Engineer: The target is a CENP-V/GFA domain-containing protein from Pseudomonadota: MLPLPLFGGCACGAVRYRVDAEPEETGYCHCRICQKSNAAPAVPWAVIPLTGFAYVAGELGLWRSSEDGERRFCVKCGTPMEFRVRDGETVGLNIVTLDQPELIEPQCHVWCSAQLAWFDTADDLPRRAEG

The starting antibody Fv is: VH: DVQLQESGPSLVKPSQTLSLTCSVTGDSEKSFLWSWIRKFPGNRLEYMGFVNSNGKTYYNPSLKSRISITRDTSKNQYYLDLNSVTTEDTATYYCANNDAEYWGQGTLVTVSA VL: DIVLTQSPATLSVTPGNSVSLSCRASQSVYLNLHWYQQKSHESPRLLIKYAQFRASGIPSRFSGSGSGTDFTLSINSVETEDFGMYFCQQLQSWPYTFGGGTKLEIK

Co-folded model of the target and the binder:
């Protein structure tokens, strides 16, 4: 059981948030937009109910990455913070923006059909070709 | 803005239960933590506990399970019960909201025979 | 528990001068530190949240800095209404804890 609430933020400290609910799901995303938006081969994420998530300091930039998808980032340092579906009830939080990222471990891999051939992980986690 | 106000007895005898009420008014839709904090003589502050928006409670281990915090959302109130009090529980008791952003006025509770 | 040590215990200052108050944590609290002011017969008032953000309505002469274990509250050009107690509080790890306070008084 996580020691809630948990806190996190961007690399420069200008954006802060709190997490007040257990994640519903965690994993690595290998899809191309996660790769590009985070400049990384995969992104560890946690799905958090919006009733248990709030930005508590700073202002976010917003990018509408698809018809109903939104991605928020720090306007000062560019740290990509999260993905959500507009009008959805959850947020996909980038785990590594937590102050203690070791407390939430990814439990699966999704979009492995887009996984880069030179990137792999040493785990036995479930893998899905798509989300 | 959120406003908080403590109510309850100012004098409690040792071994009794101290019971306080916090009434919350104003913009309660932004509330996510409901806390009790006390200040002892000599300017020492203690964060006693809180209940979060999911109803989970966190209690300071120093209170040795003597504490209970509950909410009544229909009345916009939350409560402190502190069992088996001693003179060492004499303090000013504050209710507080959201990371202690908003504080009540405080109520002095004296524990004396 | 995370121990917060505030120094100095008492700080005497002539109005118009600037001061810095220190809070040191026994282990890292990252940016999860708040500063409060408490004047005689009043409730604590949140001044600075998350190490560096002024709370609503707080004058710009108050600022916070630091991360990890060392934190500073700065007051530029102290005014007479600023005298009172100042507390830091960590919210990194339950139970949340307060420092012992710094008393700011007129010199």

Analyst: All structures and binding changes here are computed, not measured.

Engineer: Numbering runs sequentially along each chain, with H: for heavy, L: for light and no prefix for the target. The first trial combines H:N52D in CDR-H2 with L:Y30F, L:L31P and L:N32G in CDR-L1. H:N52 grazes D20, L:Y30 rests on D99 and Q100, and L:L31 on R16. L:N32 contacts F7 and hydrogen-bonds to R16 and D99. What happens?

Analyst: The set is predicted to weaken binding greatly, and no reliable pose emerges. Glycine cannot make the side-chain bonds of asparagine, and proline may distort the loop, but the causes cannot be separated.

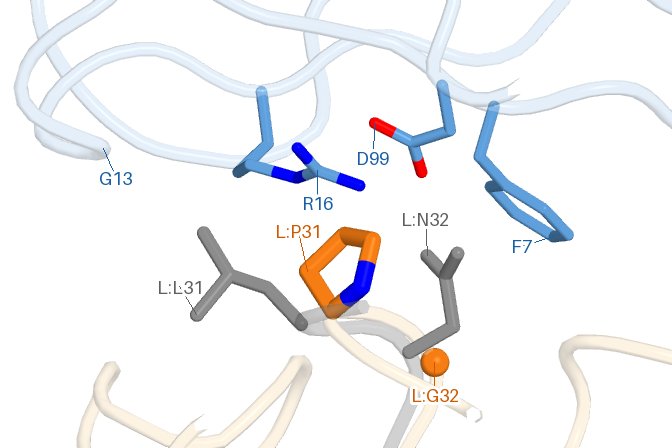
L:L31P and L:N32G are overlaid on the parent pose near F7, R16 and D99, with old side chains gray, new ones orange and target residues blue. In every panel, a dashed line is a polar contact in that particular model; the text goes by what most predictions agree on, which may be fewer bonds.

Engineer: What about H:F32D with L:Y96V? H:F32 in CDR-H1 lies against R18, and L:Y96 in CDR-L3 brushes P5 and F7.

Analyst: The calculation strongly disfavors the pair, and the pose becomes uncertain. Aspartate could complement R18, but losing two aromatic rings probably costs more.

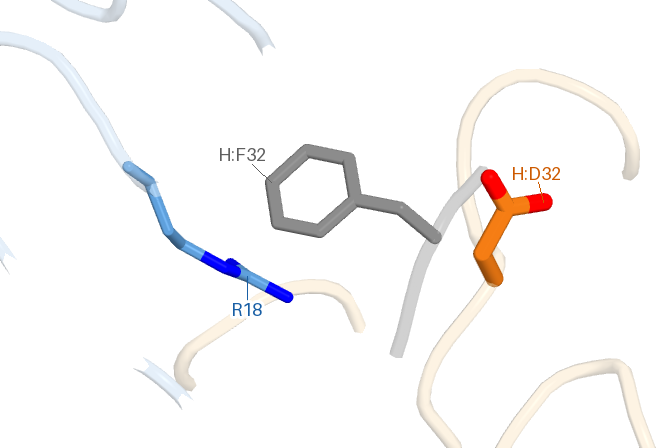
H:F32D is shown beside R18.

Engineer: And H:N98D with H:A100G? Neither CDR-H3 residue holds a steady contact.

Analyst: They are predicted to strengthen binding, and both enter the parent sequence. Neither new residue touches the target consistently, though H:Y58 now contacts P5. Altered loop shape or charge might help, but the contacts leave that open.

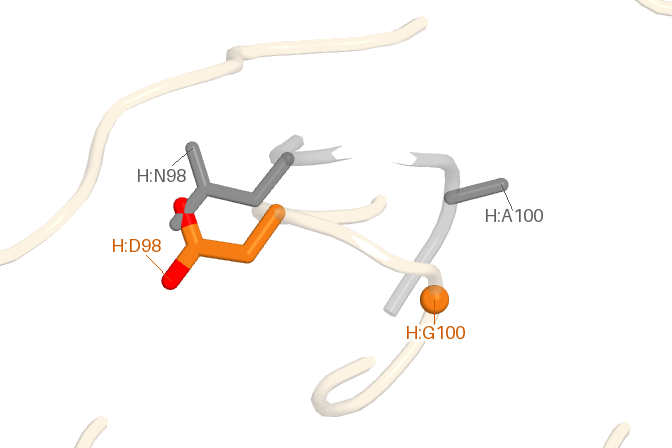
H:N98D and H:A100G are shown, with no target residue close enough to draw.

Engineer: How does L:N32L do alone, replacing the asparagine that meets F7, R16 and D99?

Analyst: It is far inferior by the score, with no dependable pose. Leucine is similar in size but lacks the amide, so the hydrogen bonds to R16 and D99 likely matter.

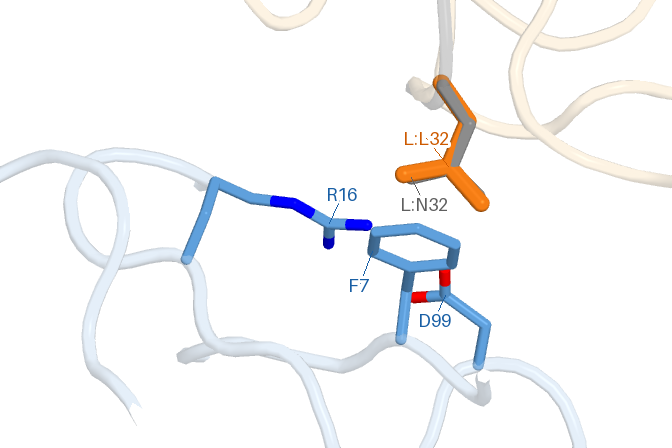
L:N32L is overlaid on the parent pose among F7, R16 and D99.

Engineer: L:F53 in CDR-L2 covers A14 and A57. What does L:F53K do?

Analyst: It is predicted to diminish binding sharply, leaving the placement unresolved. The two alanines offer a nonpolar surface that presumably suits a ring better than a flexible, charged chain.

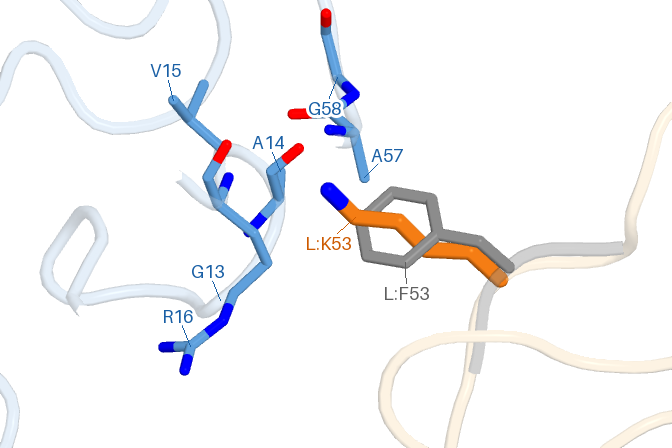
L:F53K is overlaid on the parent pose near A14, R16 and A57.

Engineer: Next is H:L33F in CDR-H1, where the leucine leans on R18.

Analyst: The calculation favors it, so it is carried forward. Phenylalanine keeps the R18 contact, and H:Y58 gains a hydrogen bond to D20. The benefit may come from how neighboring residues settle.

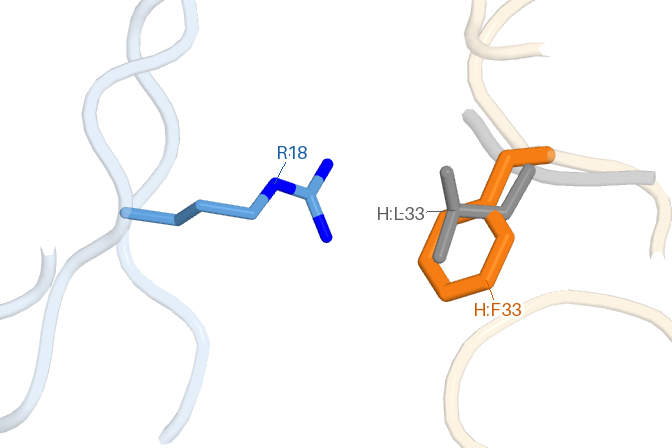
H:L33F is shown next to R18.

Engineer: What about H:K56R in CDR-H2? The lysine has no lasting contact in this parent.

Analyst: It is predicted to be harmless but no help, and is not kept. Arginine skims L4 and H:F33 reaches P5, while H:Y58 loses its bond to D20. These shifts may cancel.

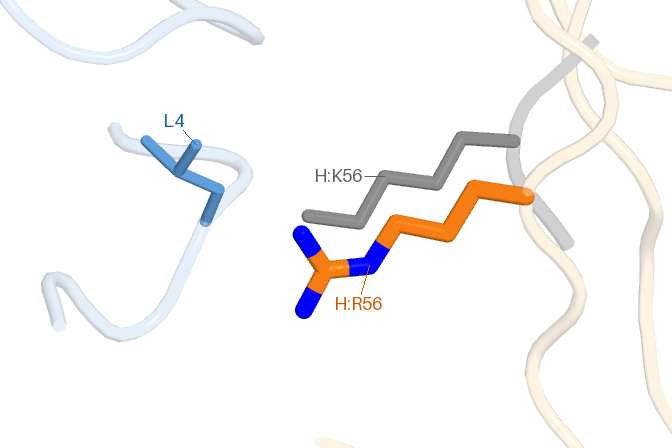
H:K56R is shown near L4.

Engineer: Suppose H:K56R comes with H:F33G, H:D99E and L:Y30F. H:K56 lacks a steady partner, H:F33 sits against R18, H:D99 in CDR-H3 only grazes R18, and L:Y30 rests on D99 and Q100.

Analyst: Together they are predicted to boost binding, and all four join the parent sequence. H:E99 forms a salt bridge with R18, L:F30 keeps both contacts, and H:R56 brushes L2 and L4. H:G33 gives up its contact, and H:N52 and H:Y58 lose hydrogen bonds to D20. Removing the ring might let acidic side chains approach R18, though this trial cannot assign credit.

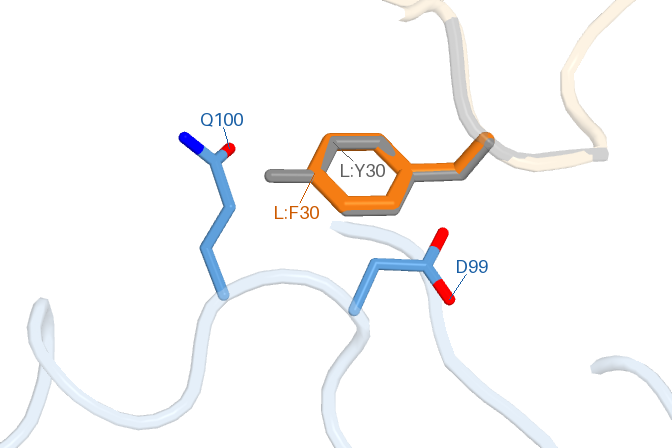
L:Y30F is shown against D99 and Q100.

Engineer: Now take H:R56K with L:L31F. The arginine lightly touches L2 and L4, and the leucine contacts R16.

Analyst: This pair is inferior by the score. Lysine finds no steady partner, while phenylalanine touches G13 as well as R16. Since lysine and arginine ranked alike earlier, a poorly fitting ring is the likelier cause.

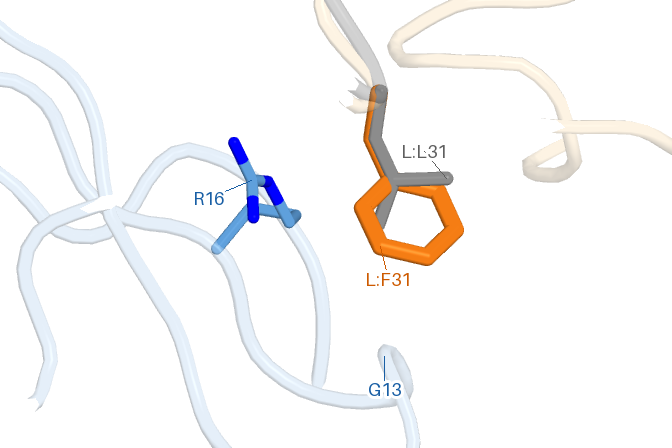
L:L31F is shown with G13 and R16.

Engineer: What of H:R56T, L:F30Y, L:N32Q and L:Y96H? H:R56 skims L2 and L4, L:F30 covers D99 and Q100, L:N32 meets F7, R16 and D99, and L:Y96 grazes P5.

Analyst: The combination is predicted to be very harmful and yields no trustworthy pose. Glutamine retains an amide, but its extra carbon may misplace the hydrogen bonds. The other mutations could also contribute.

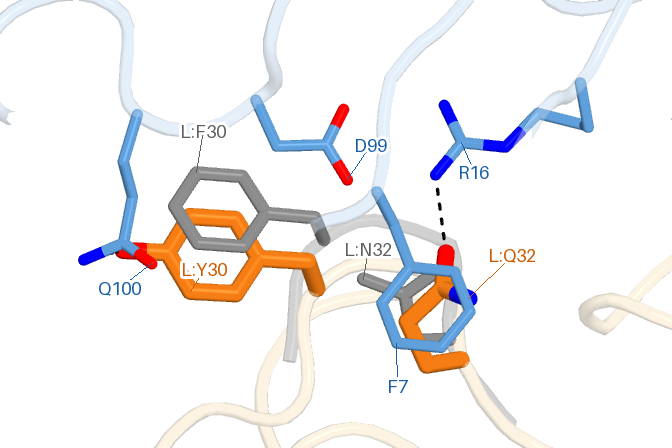
L:N32Q and L:F30Y are shown with F7, R16, D99 and Q100.

Engineer: H:E99 makes a salt bridge with R18. How does H:E99D fare alone?

Analyst: It is predicted to weaken binding. Aspartate still bridges to R18, and H:F50 and H:R56 settle against P5 and L4 respectively, so the contacts do not explain the loss. Glutamate's longer reach may allow better geometry.

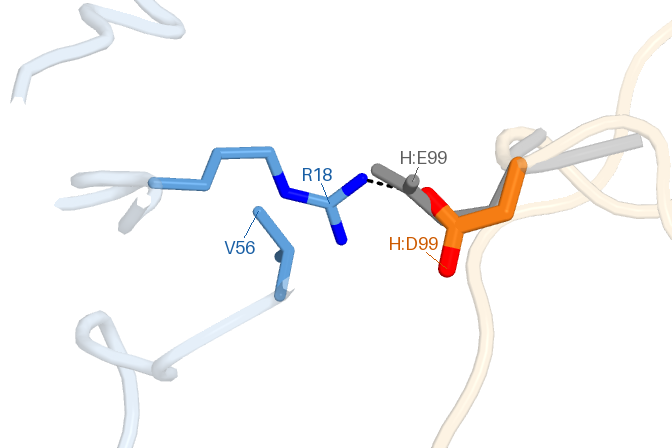
H:E99D is shown with R18 and V56.

Engineer: And H:R56G with L:F30W? The arginine brushes L2 and L4, and the phenylalanine spans D99 and Q100.

Analyst: They are heavily disfavored by the calculation. Glycine has no steady contact, and tryptophan keeps D99 but loses Q100. The larger ring may fit badly, although glycine could also unsettle CDR-H2.

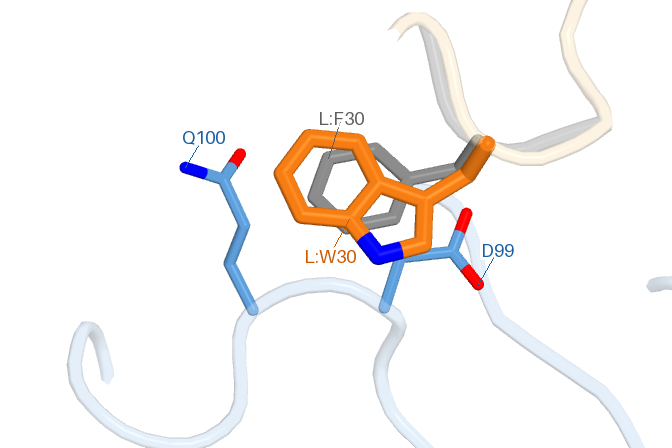
L:F30W is shown near D99 and Q100.

Engineer: What if that same ring over D99 and Q100 changes alone, as L:F30I?

Analyst: Isoleucine is predicted to diminish binding. Like tryptophan, it holds only D99. A single flat ring, as in phenylalanine or tyrosine, seems the right shape to cover both residues.

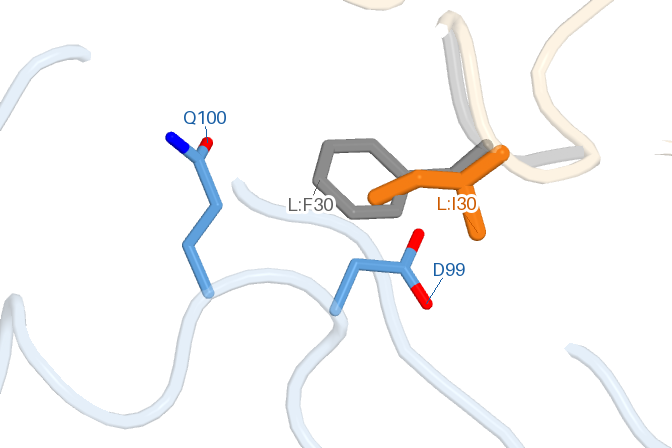
L:F30I is shown near D99 and Q100.

Engineer: Consider H:D98I, L:N32D, L:K49R and L:Q52T. H:D98 now forms a salt bridge with R18, and L:N32 meets F7, R16 and D99. Framework residue L:K49 hydrogen-bonds to the V56 backbone, and L:Q52 in CDR-L2 to the G13 backbone.

Analyst: The result is much inferior by the score, with no credible pose. Isoleucine cannot form a salt bridge, and L:D32 would put negative charge near D99. The other two mutations change the reach of hydrogen-bond donors, so several explanations are plausible.

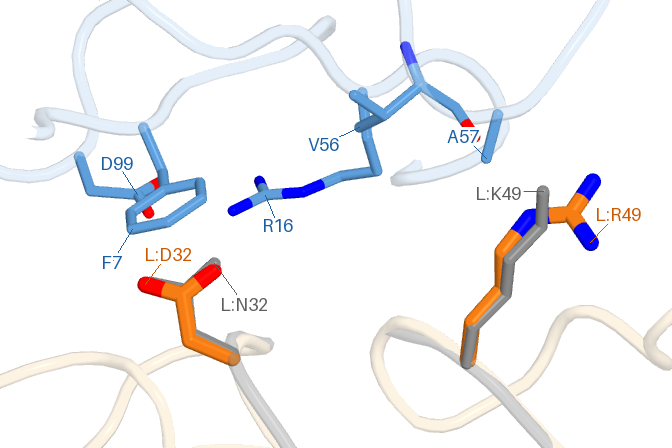
L:N32D and L:K49R are overlaid on the parent pose near F7, R16, V56 and D99.

Engineer: How about H:F50H, H:S53D and H:Y58L in CDR-H2, plus H:D98N? H:F50 grazes P5, H:S53 grazes T51, and H:D98 pairs with R18. H:Y58 lies on L4 and P5 and hydrogen-bonds to the L4 backbone.

Analyst: These are predicted to be harmful. H:H50 and H:N98 lack steady contacts, H:D53 still skims T51, and H:L58 only brushes L4 and P5. H:E99 also loses its salt bridge. H:N52 gains a hydrogen bond and H:R56 a salt bridge to D20, which apparently cannot offset the losses at R18 and L4.

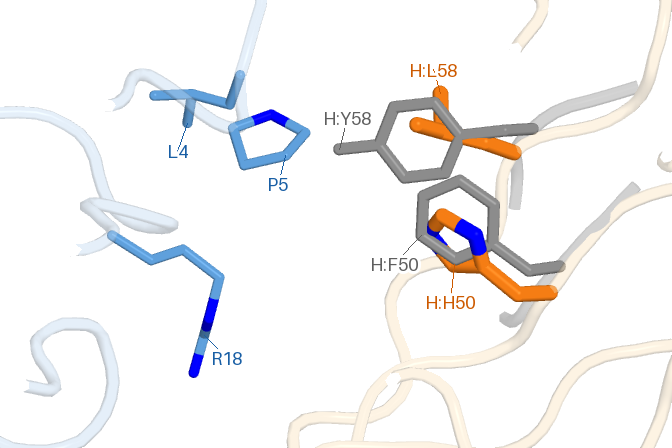
H:Y58L and H:F50H are shown with L4, P5 and R18.

Engineer: L:Y96 makes only slight contact with P5. What does L:Y96L do?

Analyst: The calculation disfavors it. Leucine loses P5, although H:F32 gains contacts with the target's G52 and F53, and H:D98 rests against R18. The contacts explain little here; the tyrosine may support the pairing of the two chains.

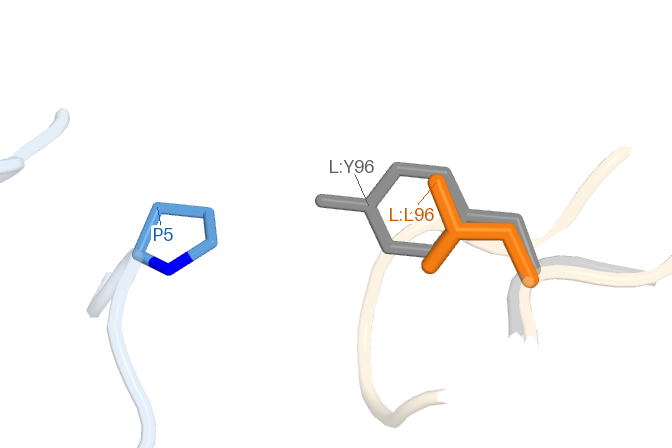
L:Y96L is shown near P5.

Engineer: What about H:F32D with L:Y50M? H:F32 covers R18 and A54, while L:Y50 in CDR-L2 lies against F7, R16 and V56.

Analyst: They are predicted to weaken binding greatly. Aspartate loses A54 and scarcely reaches R18, whereas methionine keeps all three partners. That points toward the lost H:F32 ring, though methionine may also fit less snugly.

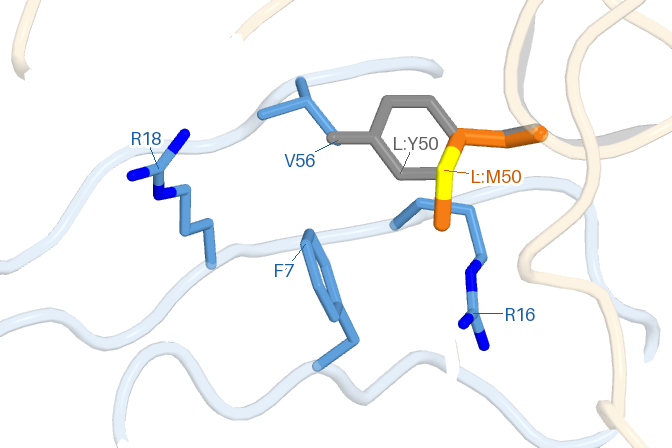
L:Y50M is shown among F7, R16, R18 and V56.

Engineer: Which design is best overall?

Analyst: The parent sequence from trial 8 is far superior to the start by the score, and its modelled interface is confident. It carries H:L33G, H:K56R, H:N98D, H:D99E, H:A100G and L:Y30F: VH: DVQLQESGPSLVKPSQTLSLTCSVTGDSEKSFGWSWIRKFPGNRLEYMGFVNSNGRTYYNPSLKSRISITRDTSKNQYYLDLNSVTTEDTATYYCANDEGEYWGQGTLVTVSA VL: DIVLTQSPATLSVTPGNSVSLSCRASQSVFLNLHWYQQKSHESPRLLIKYAQFRASGIPSRFSGSGSGTDFTLSINSVETEDFGMYFCQQLQSWPYTFGGGTKLEIK

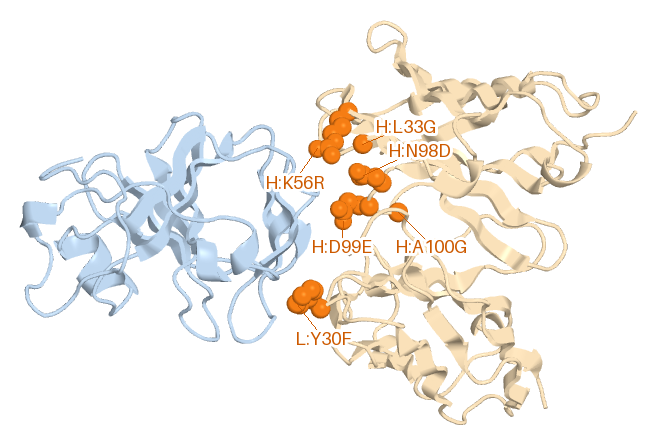
The whole final complex shows the target in pale blue, the binder in pale orange and the changed side chains as orange spheres.

Engineer: So what does this target want from a binder?

Analyst: The predictions favor acids at H:98 and H:99 facing R18, with glutamate preferred at H:99, and phenylalanine at H:32 covering R18 and A54. H:Y58 holds L4 and P5, while bonds to D20 appear dispensable.

On the light chain, they favor asparagine at L:32 to bond with R16 and D99, a single aromatic ring at L:30 over D99 and Q100, and phenylalanine at L:53 over A14 and A57. The best model also keeps L:Y50 and L:L91 against F7, L:L31 against R16, and hydrogen bonds from L:K49, L:Q52 and L:Q92, though none of these is tested alone.

The calculations argue against leucine at L:32 or L:96, isoleucine at L:30 and lysine at L:53. Other L:32 replacements, tryptophan at L:30 and aspartate at H:32 also look risky, but that evidence comes only from combined mutations.